The target is an integrase from Gammaproteobacteria.

Target sequence: MKKSNLLSSLNLAVKPAVGSTDPIISRRNKLLMRLNEQREFACADIAGETFEAFKERWVDDAVTGTKKKVRVAKRVKRWFFDFNGSYFFEVRYGNKPLELAKGKTAIEVGGREQVPVVIDTIIEAIGAGELDDMLMAVKKPGMKAAS

Starting minibinder sequence: QRKYNKLKSQRFRDAFLDYIEPFYSEKEMRLLEYMIDNGEENKEYLEDLEYLVGVFLQYYPDYEEE

This is the structural model for those sequences.
Amino acid sequence: MKKSNLLSSLNLAVKPAVGSTDPIISRRNKLLMRLNEQREFACADIAGETFEAFKERWVDDAVTGTKKKVRVAKRVKRWFFDFNGSYFFEVRYGNKPLELAKGKTAIEVGGREQVPVVIDTIIEAIGAGELDDMLMAVKKPGMKAAS
Amino acid sequence: QRKYNKLKSQRFRDAFLDYIEPFYSEKEMRLLEYMIDNGEENKEYLEDLEYLVGVFLQYYPDYEEE
Repeated sequence: MKKSNLLSSLNLAVKPAVGSTDPIISRRNKLLMRLNEQREFACADIAGETFEAFKERWVDDAVTGTKKKVRVAKRVKRWFFDFNGSYFFEVRYGNKPLELAKGKTAIEVGGREQVPVVIDTIIEAIGAGELDDMLMAVKKPGMKAAS
Repeated sequence: QRKYNKLKSQRFRDAFLDYIEPFYSEKEMRLLEYMIDNGEENKEYLEDLEYLVGVFLQYYPDYEEE
């Protein structure tokens, strides 16, 4: 009996779920996007320039009767602020300041020019997983229609 | 029980979606926007929107939406 099963010589696998992201990786990426946005905001402030951000929105196309994506202005609130001559920075997720250490929800930055430097440090900490526990502690609001 | 009516204001809608976005996938965000645009046609959508707007208002008491 000499029935060859050539497939058994291969390492057969389920297609990797490239689009399926671990919840913590998704939250890291969401925070990273917001931090890069804040970095650009801070740099614009330092340069004395207007900060502009955009998002995509689906709108009705009255001519075709279908929906199309348009680019619209995005309102971004600063996560950095001046208090008594020193700048502070809050890392926020779901509009909640993250508690980076017990009882501490802000970073004292000092001069405004240091805001991008502090943001870069936070980005490295996210990549190292240092914010994972506090990211996963924030509750995801649910909806029935998605189930 | 009319919290979801606040979503008729574009400023409020933008703030609400910005709050939700860190928690939801792109697919979930598209469903949510569809629900906002078509909520008057579906009681389940209105119940979900009423709940979610309520949660947003708990976390965003100082937002200037009006």

Every structure and binding outcome described here is a computed prediction, and none has been measured.

Swapping in Glu21Ser, in the binder's second helix, is predicted to weaken binding greatly. The glutamate forms salt bridges with target Lys30 and Arg34, and the mutant has no reliable bound arrangement. Serine is short and uncharged, so in this sequence the replacement probably removes a needed partner for that basic patch. The starting design remains the current lead.

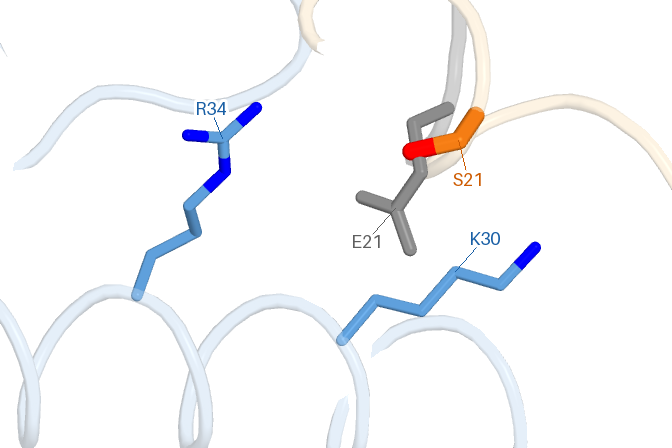
Glu21Ser beside target Lys30 and Arg34, with the old side chain gray, the new one orange and target residues blue. In every panel, a dashed line is a polar contact in that particular model; the text follows the consensus of the predictions, so the two can differ.

The next mutant combines Tyr24Gln and Tyr51His, and predicted binding worsens. Tyr24, in the loop after helix 2, lies against target Lys140, Pro141 and Met143 and hydrogen bonds to the Pro141 backbone, while Tyr51 in helix 4 only grazes target Gly142. The mutant cannot be placed with confidence. Losing the ring at 24 is a plausible cause, but the two replacements are not separated.

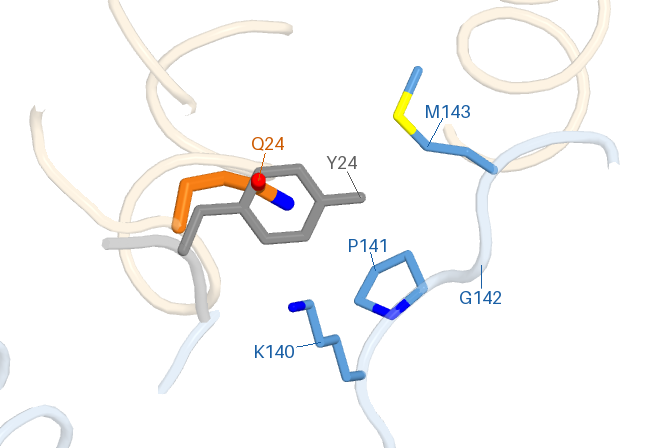
Tyr24Gln with target Lys140, Pro141, Gly142 and Met143.

With Asp18Ser, Tyr60Phe and Tyr63Phe, the binder is expected to hold the target more loosely than the current lead does. Asp18 in helix 2 forms a salt bridge with target Arg34. In the binder's tail, Tyr60 rests on target Asn95, and Tyr63 brushes target Arg75 and Lys77. No dependable complex emerges. The lost charge may matter more than the lost hydroxyl groups, though their effects are mixed here.

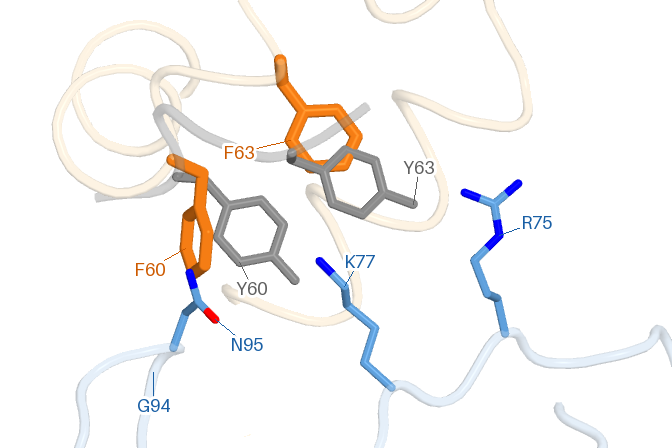
Tyr60Phe and Tyr63Phe near target Arg75, Lys77, Gly94 and Asn95, with the mutant laid onto the earlier design's pose.

Introducing Glu64Asp leaves a weaker predicted binder, whose placement is uncertain. This tail residue has no stable contact with the target in the current lead, and the replacement keeps its charge while shortening it by one carbon. The contacts do not explain the result.

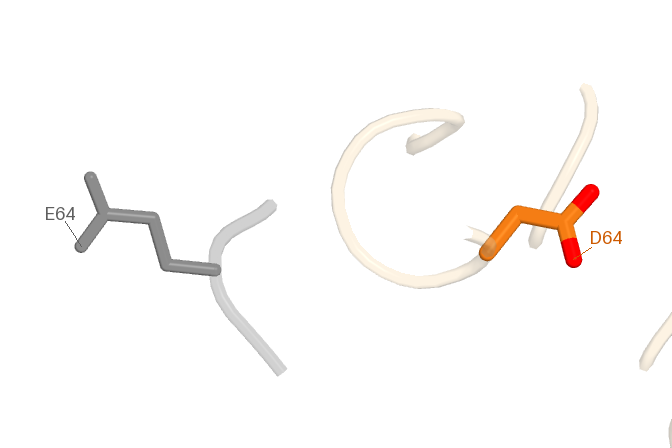
Glu64Asp, with the mutant laid onto the earlier design's pose and no target residue close enough to draw.

For Asn5Asp, Glu21Lys and Pro22Asp together, predicted binding improves. Position 5, in helix 1, makes no lasting target contact in either form. Lys21 keeps a backbone hydrogen bond to target Lys30, but gives up the glutamate's salt bridges and sits near the like charge of target Lys74. Asp22 preserves the proline's contacts with target Arg34 and Tyr93, and adds a salt bridge to Arg34 and a hydrogen bond to the target Gly94 backbone. The acid has in effect moved along by one residue, which may be why Glu21 can now be spared, although no replacement is tested alone. All three are carried forward in the current lead.

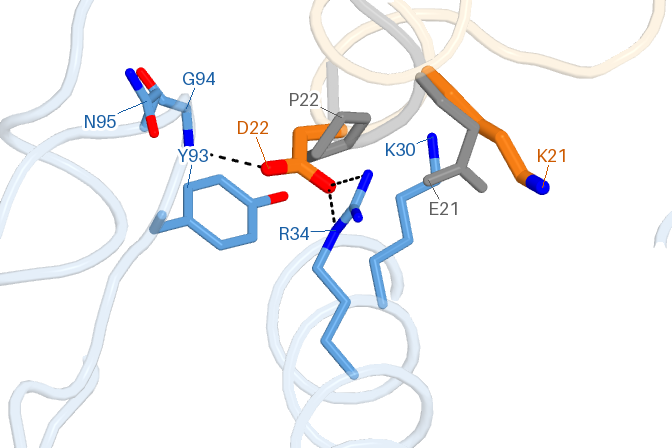
Pro22Asp and Glu21Lys with target Lys30, Arg34, Tyr93, Gly94 and Asn95.

The pair Glu44Gln and Tyr45Leu, in helix 4, gives a much looser predicted binder than the current lead. Position 44 is marginal either way, but Tyr45 lies against target Ala145 and leucine does not. Binder Tyr51 picks up target Lys144, while binder Tyr24 and Leu31 lose their packing on target Met143, and Tyr24 also on Pro141. The pair appears to unsettle the fit along this end of the target chain.

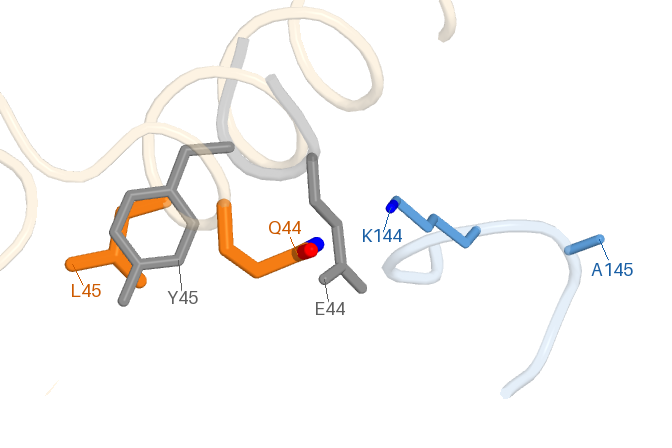
Glu44Gln and Tyr45Leu with target Lys144 and Ala145.

Swapping in Asp62Glu leaves predicted binding about the same. The aspartate in the binder's tail has no regular partner, whereas the longer glutamate reaches target Lys77 to form a salt bridge. An ion pair on a loop that is probably mobile and exposed to water may be worth little. The replacement is not kept.

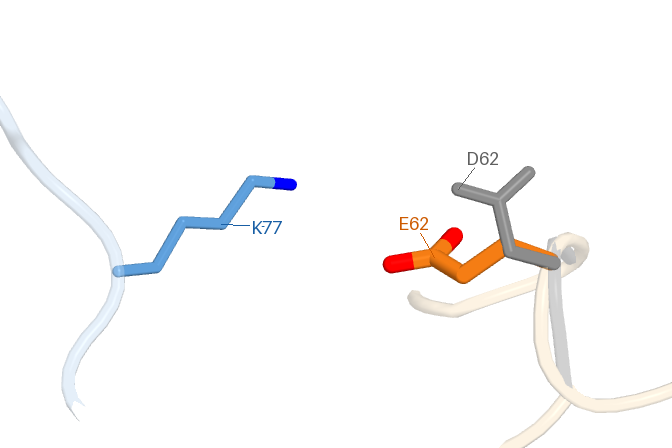
Asp62Glu with target Lys77.

The modelled consequence of Leu52Arg is a large loss of binding. Leu52 in helix 4 nestles against target Pro141 and Met143, and with arginine there the binder finds no convincing position. A leucine suits these nonpolar side chains, whereas a long, charged group is likely to be costly to bury between them.

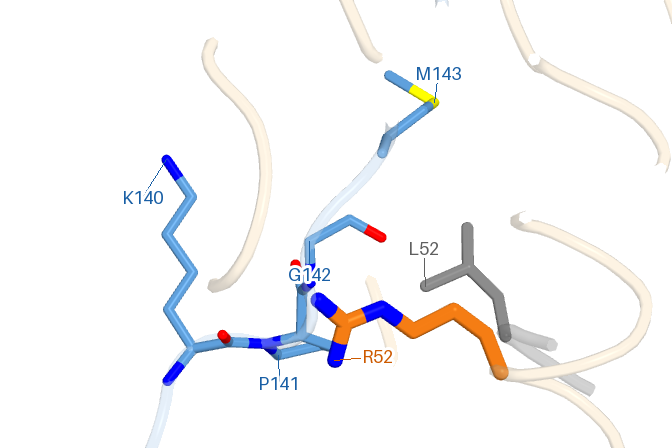
Leu52Arg near target Lys140, Pro141, Gly142 and Met143, with the mutant laid onto the earlier design's pose.

Phe23Tyr yields a binder expected to be far weaker than the current lead. At the end of helix 2, Phe23 sits among target Arg27, Tyr93, Gly94 and the stretch from Val138 to Pro141. Adding only a hydroxyl group leaves no trustworthy complex. The site probably lacks either the room for that group or a hydrogen-bonding partner to compensate for burying it.

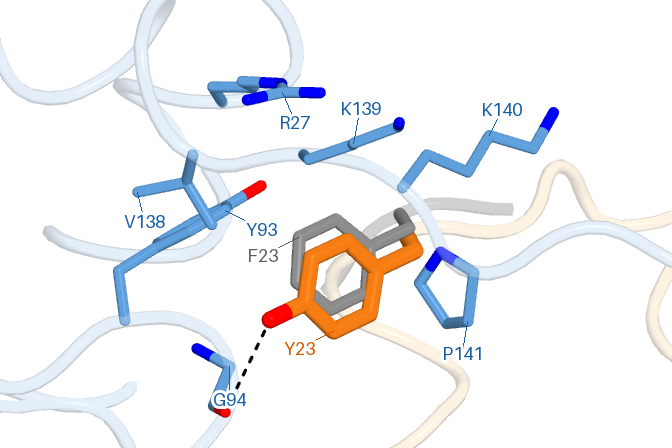
Phe23Tyr with target Arg27, Tyr93, Gly94, Val138, Lys139, Lys140 and Pro141.

Introducing Asp18Asn, Tyr24Asn and Tyr45Phe is predicted to weaken binding sharply. These remove the charge that pairs with target Arg34, the ring that lies along target Lys140 to Met143, and the hydroxyl of the residue beside target Ala145. The mutant has no well-defined placement. The result agrees with the earlier losses involving positions 18 and 24, but cannot be assigned to any one replacement.

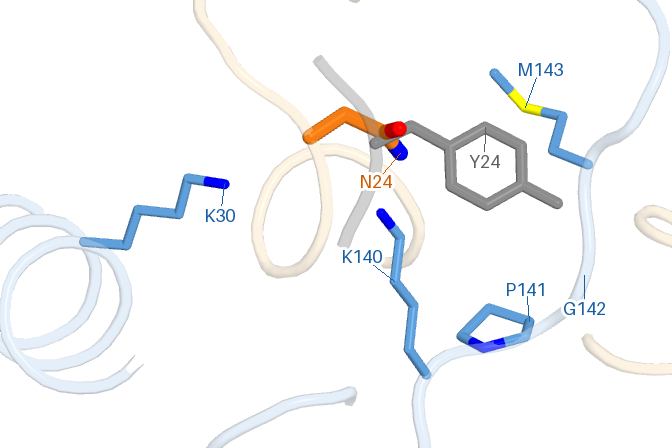
Tyr24Asn with target Lys30, Lys140, Pro141, Gly142 and Met143.

With Glu47Lys, in helix 4, computed binding improves. The glutamate has no consistent target contact, while the lysine lies against target Ala145, perhaps through the hydrocarbon part of its side chain. Meanwhile binder Phe23, Leu31 and Met35 lose packing on target Lys139, Ala146 and Ala145, respectively, so the contacts explain the gain only in part. This mutant becomes the current lead.

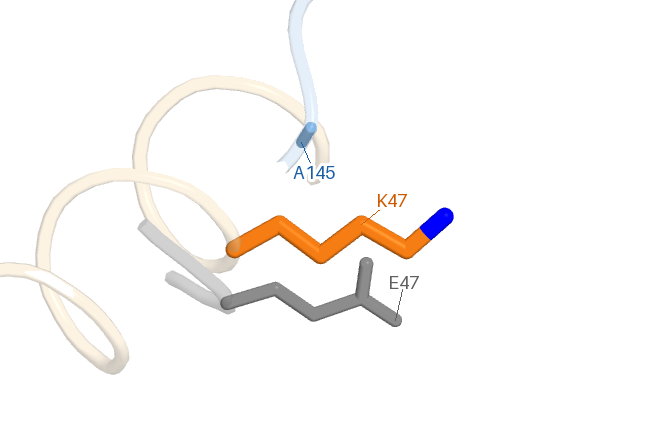
Glu47Lys with target Ala145.

Combining Lys21Ser and Leu31Phe gives a tighter predicted binder than the current lead. Where Lys21 offers only a backbone hydrogen bond to target Lys30, serine hydrogen bonds to both Lys30 and Arg34 and removes a positive charge from their vicinity. Position 31, in helix 3, has no persistent target contact before or after, though an indirect contribution is possible. Nearby contacts shift, with binder Phe23 regaining target Lys139 and losing Tyr93. Serine at 21 is unfavorable in the starting sequence, and the likely difference is that Asp22 now supplies the acid. Both replacements join the current lead.

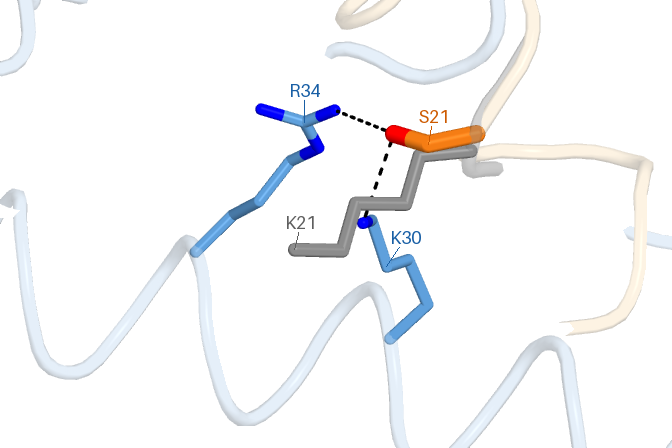
Lys21Ser with target Lys30 and Arg34.

Swapping in Arg30Glu, Met35Ile and Phe56Tyr leaves a weaker binder in the prediction. In helix 3, the binder's Arg30 lies against target Trp58, a contact that glutamate loses, and the shorter, branched Ile35 scarcely reaches target Met143, on which methionine packs. Position 56 in helix 4 loses a faint contact with target Asn95. Arginine's flat, positive end suits an aromatic ring, but any of these losses could contribute.

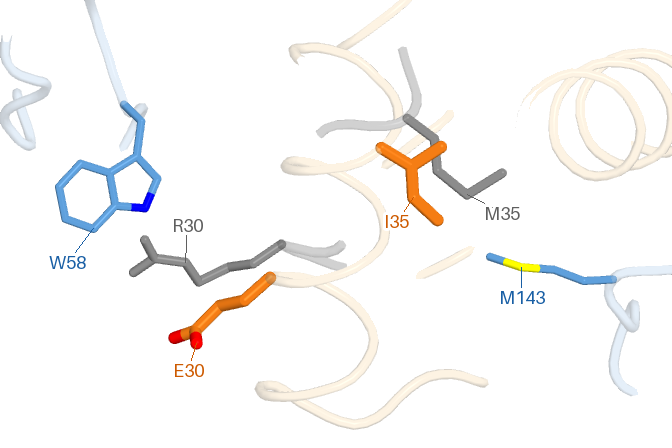
Met35Ile and Arg30Glu with target Trp58 and Met143.

For Arg30Tyr with Tyr60His, predicted binding worsens greatly. His60 packs against and hydrogen bonds to target Asn95, which Tyr60 by now only skims. However, Tyr30 does not keep the arginine's contact with target Trp58, and binder Met35 comes away from target Met143. Both mutants that lose the Trp58 contact through position 30 fare worse, which suggests a role for arginine without isolating it.

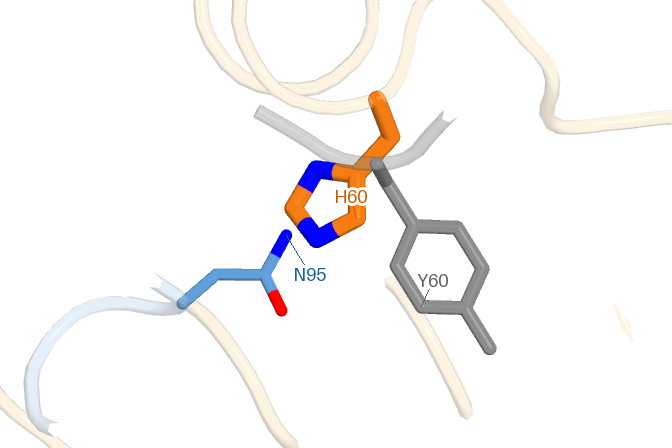
Tyr60His with target Asn95.

Asp22Tyr and Tyr60Asn together make a looser modelled binder than the current lead. Tyr22 lies against target Arg34, Tyr93 and Gly94, but lacks the aspartate's salt bridge to Arg34 and its hydrogen bond to the Gly94 backbone. Asn60 gains a hydrogen bond to target Asn95, as histidine does, again without a net benefit. The result supports the inference that this patch favors an acid at 21 or 22.

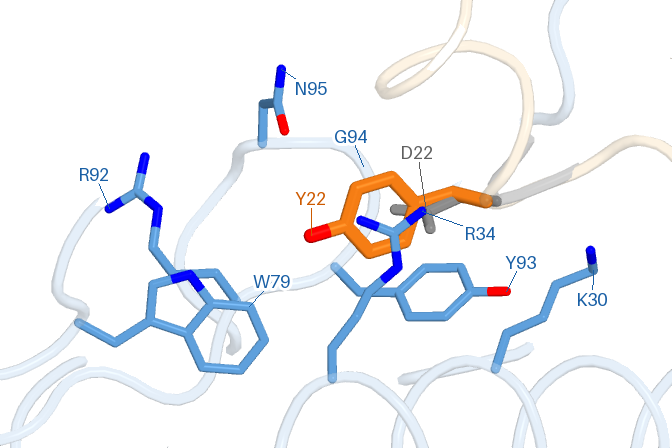
Asp22Tyr with target Lys30, Arg34, Trp79, Arg92, Tyr93, Gly94 and Asn95.

Introducing Leu52Ala is expected to weaken binding substantially. Alanine hardly reaches target Pro141 and loses Met143 altogether. Binder Tyr24 and Asp48 also lose their hydrogen bonds to the backbone of target Pro141 and Ala145, and binder Met35 loses Met143. Taken with the arginine mutant, this suggests that position 52 needs both nonpolar character and enough bulk to support the surrounding contacts.

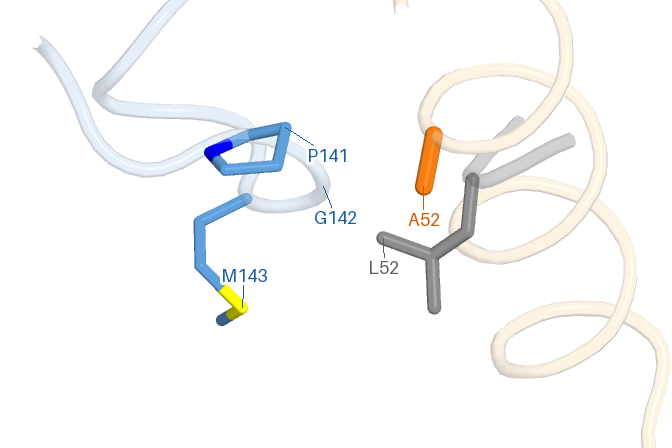
Leu52Ala with target Pro141, Gly142 and Met143.

With Asp5Asn, Gln10Glu and Tyr24Phe, the computed binding worsens. Position 5 still has no steady partner. Glu10 in helix 2 forms a salt bridge with target Arg57, but binder Asp14 loses its own, so one pairing merely displaces another. Phe24 keeps the packing on target Lys140 and Met143 but loses the hydrogen bond to the Pro141 backbone, and binder Glu28 loses its salt bridge to Lys140. The tyrosine hydroxyl may therefore matter as well as the ring, although it is not tested alone.

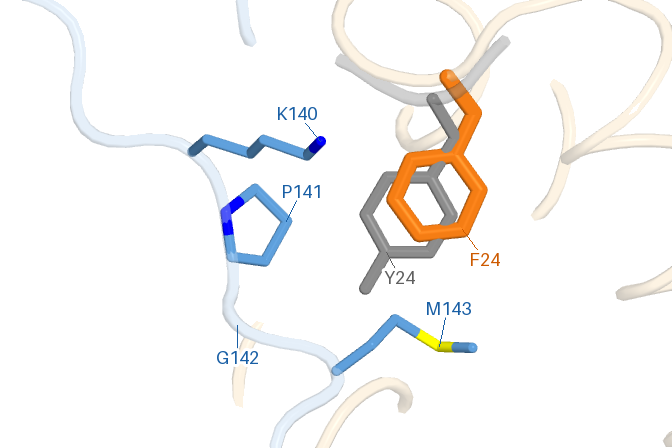
Tyr24Phe with target Lys140, Pro141, Gly142 and Met143.

Glu66Met, at the binder's C-terminus, produces a weaker predicted binder than the current lead. Neither side chain holds a contact with the target, so the interface offers no direct explanation. Losing a negative charge could reduce general attraction to this basic protein, but that is conjecture.

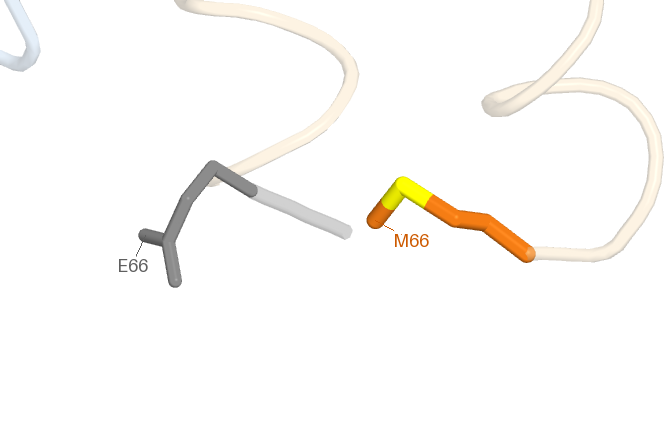
Glu66Met, with the old binder laid onto the new pose and no target residue close enough to draw.

Swapping in Asp48Trp, in helix 4, is predicted to leave a far weaker binder. The aspartate packs against target Met143 and Ala145 and hydrogen bonds to the Ala145 backbone. Tryptophan keeps only the Met143 contact, while binder Arg30 loses target Trp58 and binder Met35 loses Met143. The large ring probably disturbs its neighbors as well as removing a hydrogen bond acceptor.

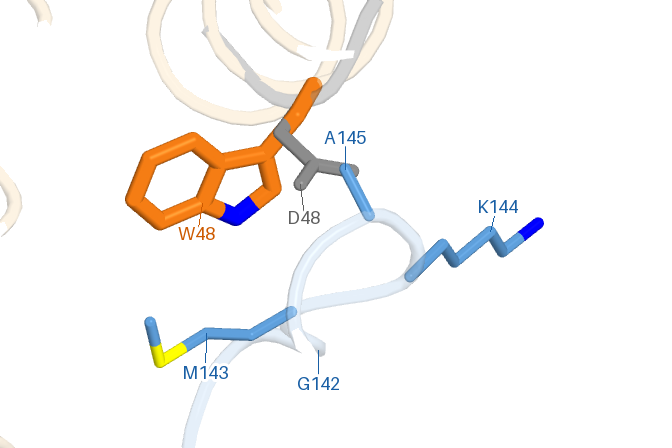
Asp48Trp with target Gly142, Met143, Lys144 and Ala145.

The best design overall carries Asn5Asp, Glu21Ser, Pro22Asp, Leu31Phe and Glu47Lys. It has a confidently modelled interface and is predicted to bind far better than the starting design.

Final minibinder sequence: QRKYDKLKSQRFRDAFLDYISDFYSEKEMRFLEYMIDNGEENKEYLKDLEYLVGVFLQYYPDYEEE

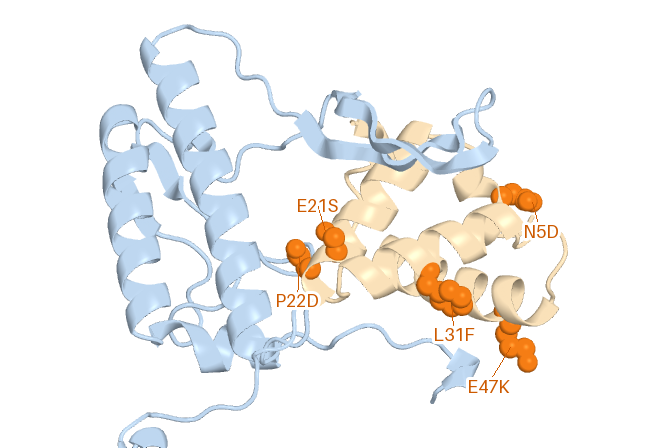
The whole final complex, with the target pale blue, the binder pale orange and side chains that differ from the start as orange spheres.

For this target, the predictions favor close packing around the loop from Val138 to Met143. The clearest requirements, each shown by single replacements, are binder Phe23 without an added hydroxyl, a nonpolar residue of leucine's size at 52, and a compact hydrogen bond acceptor such as Asp48 beside the target Ala145 backbone. Binder Tyr24, Met35 and Arg30, the last against target Trp58, also appear worth keeping, though they change only in combinations. Lysine is favored over glutamate at 47, even though its Ala145 contact does not persist in the final model.

At target Lys30 and Arg34, the predictions favor acidic and small polar side chains, here binder Asp18, Ser21 and Asp22. Binder Asp14 and Glu28 supply further salt bridges, to target Lys55 and Arg57 and to target Lys140, respectively. They disfavor leaving both 21 and 22 without an acid, placing a charge or a cavity at 52, and crowding position 48. New polar contacts from the binder's tail bring no predicted net gain in the mutants tried.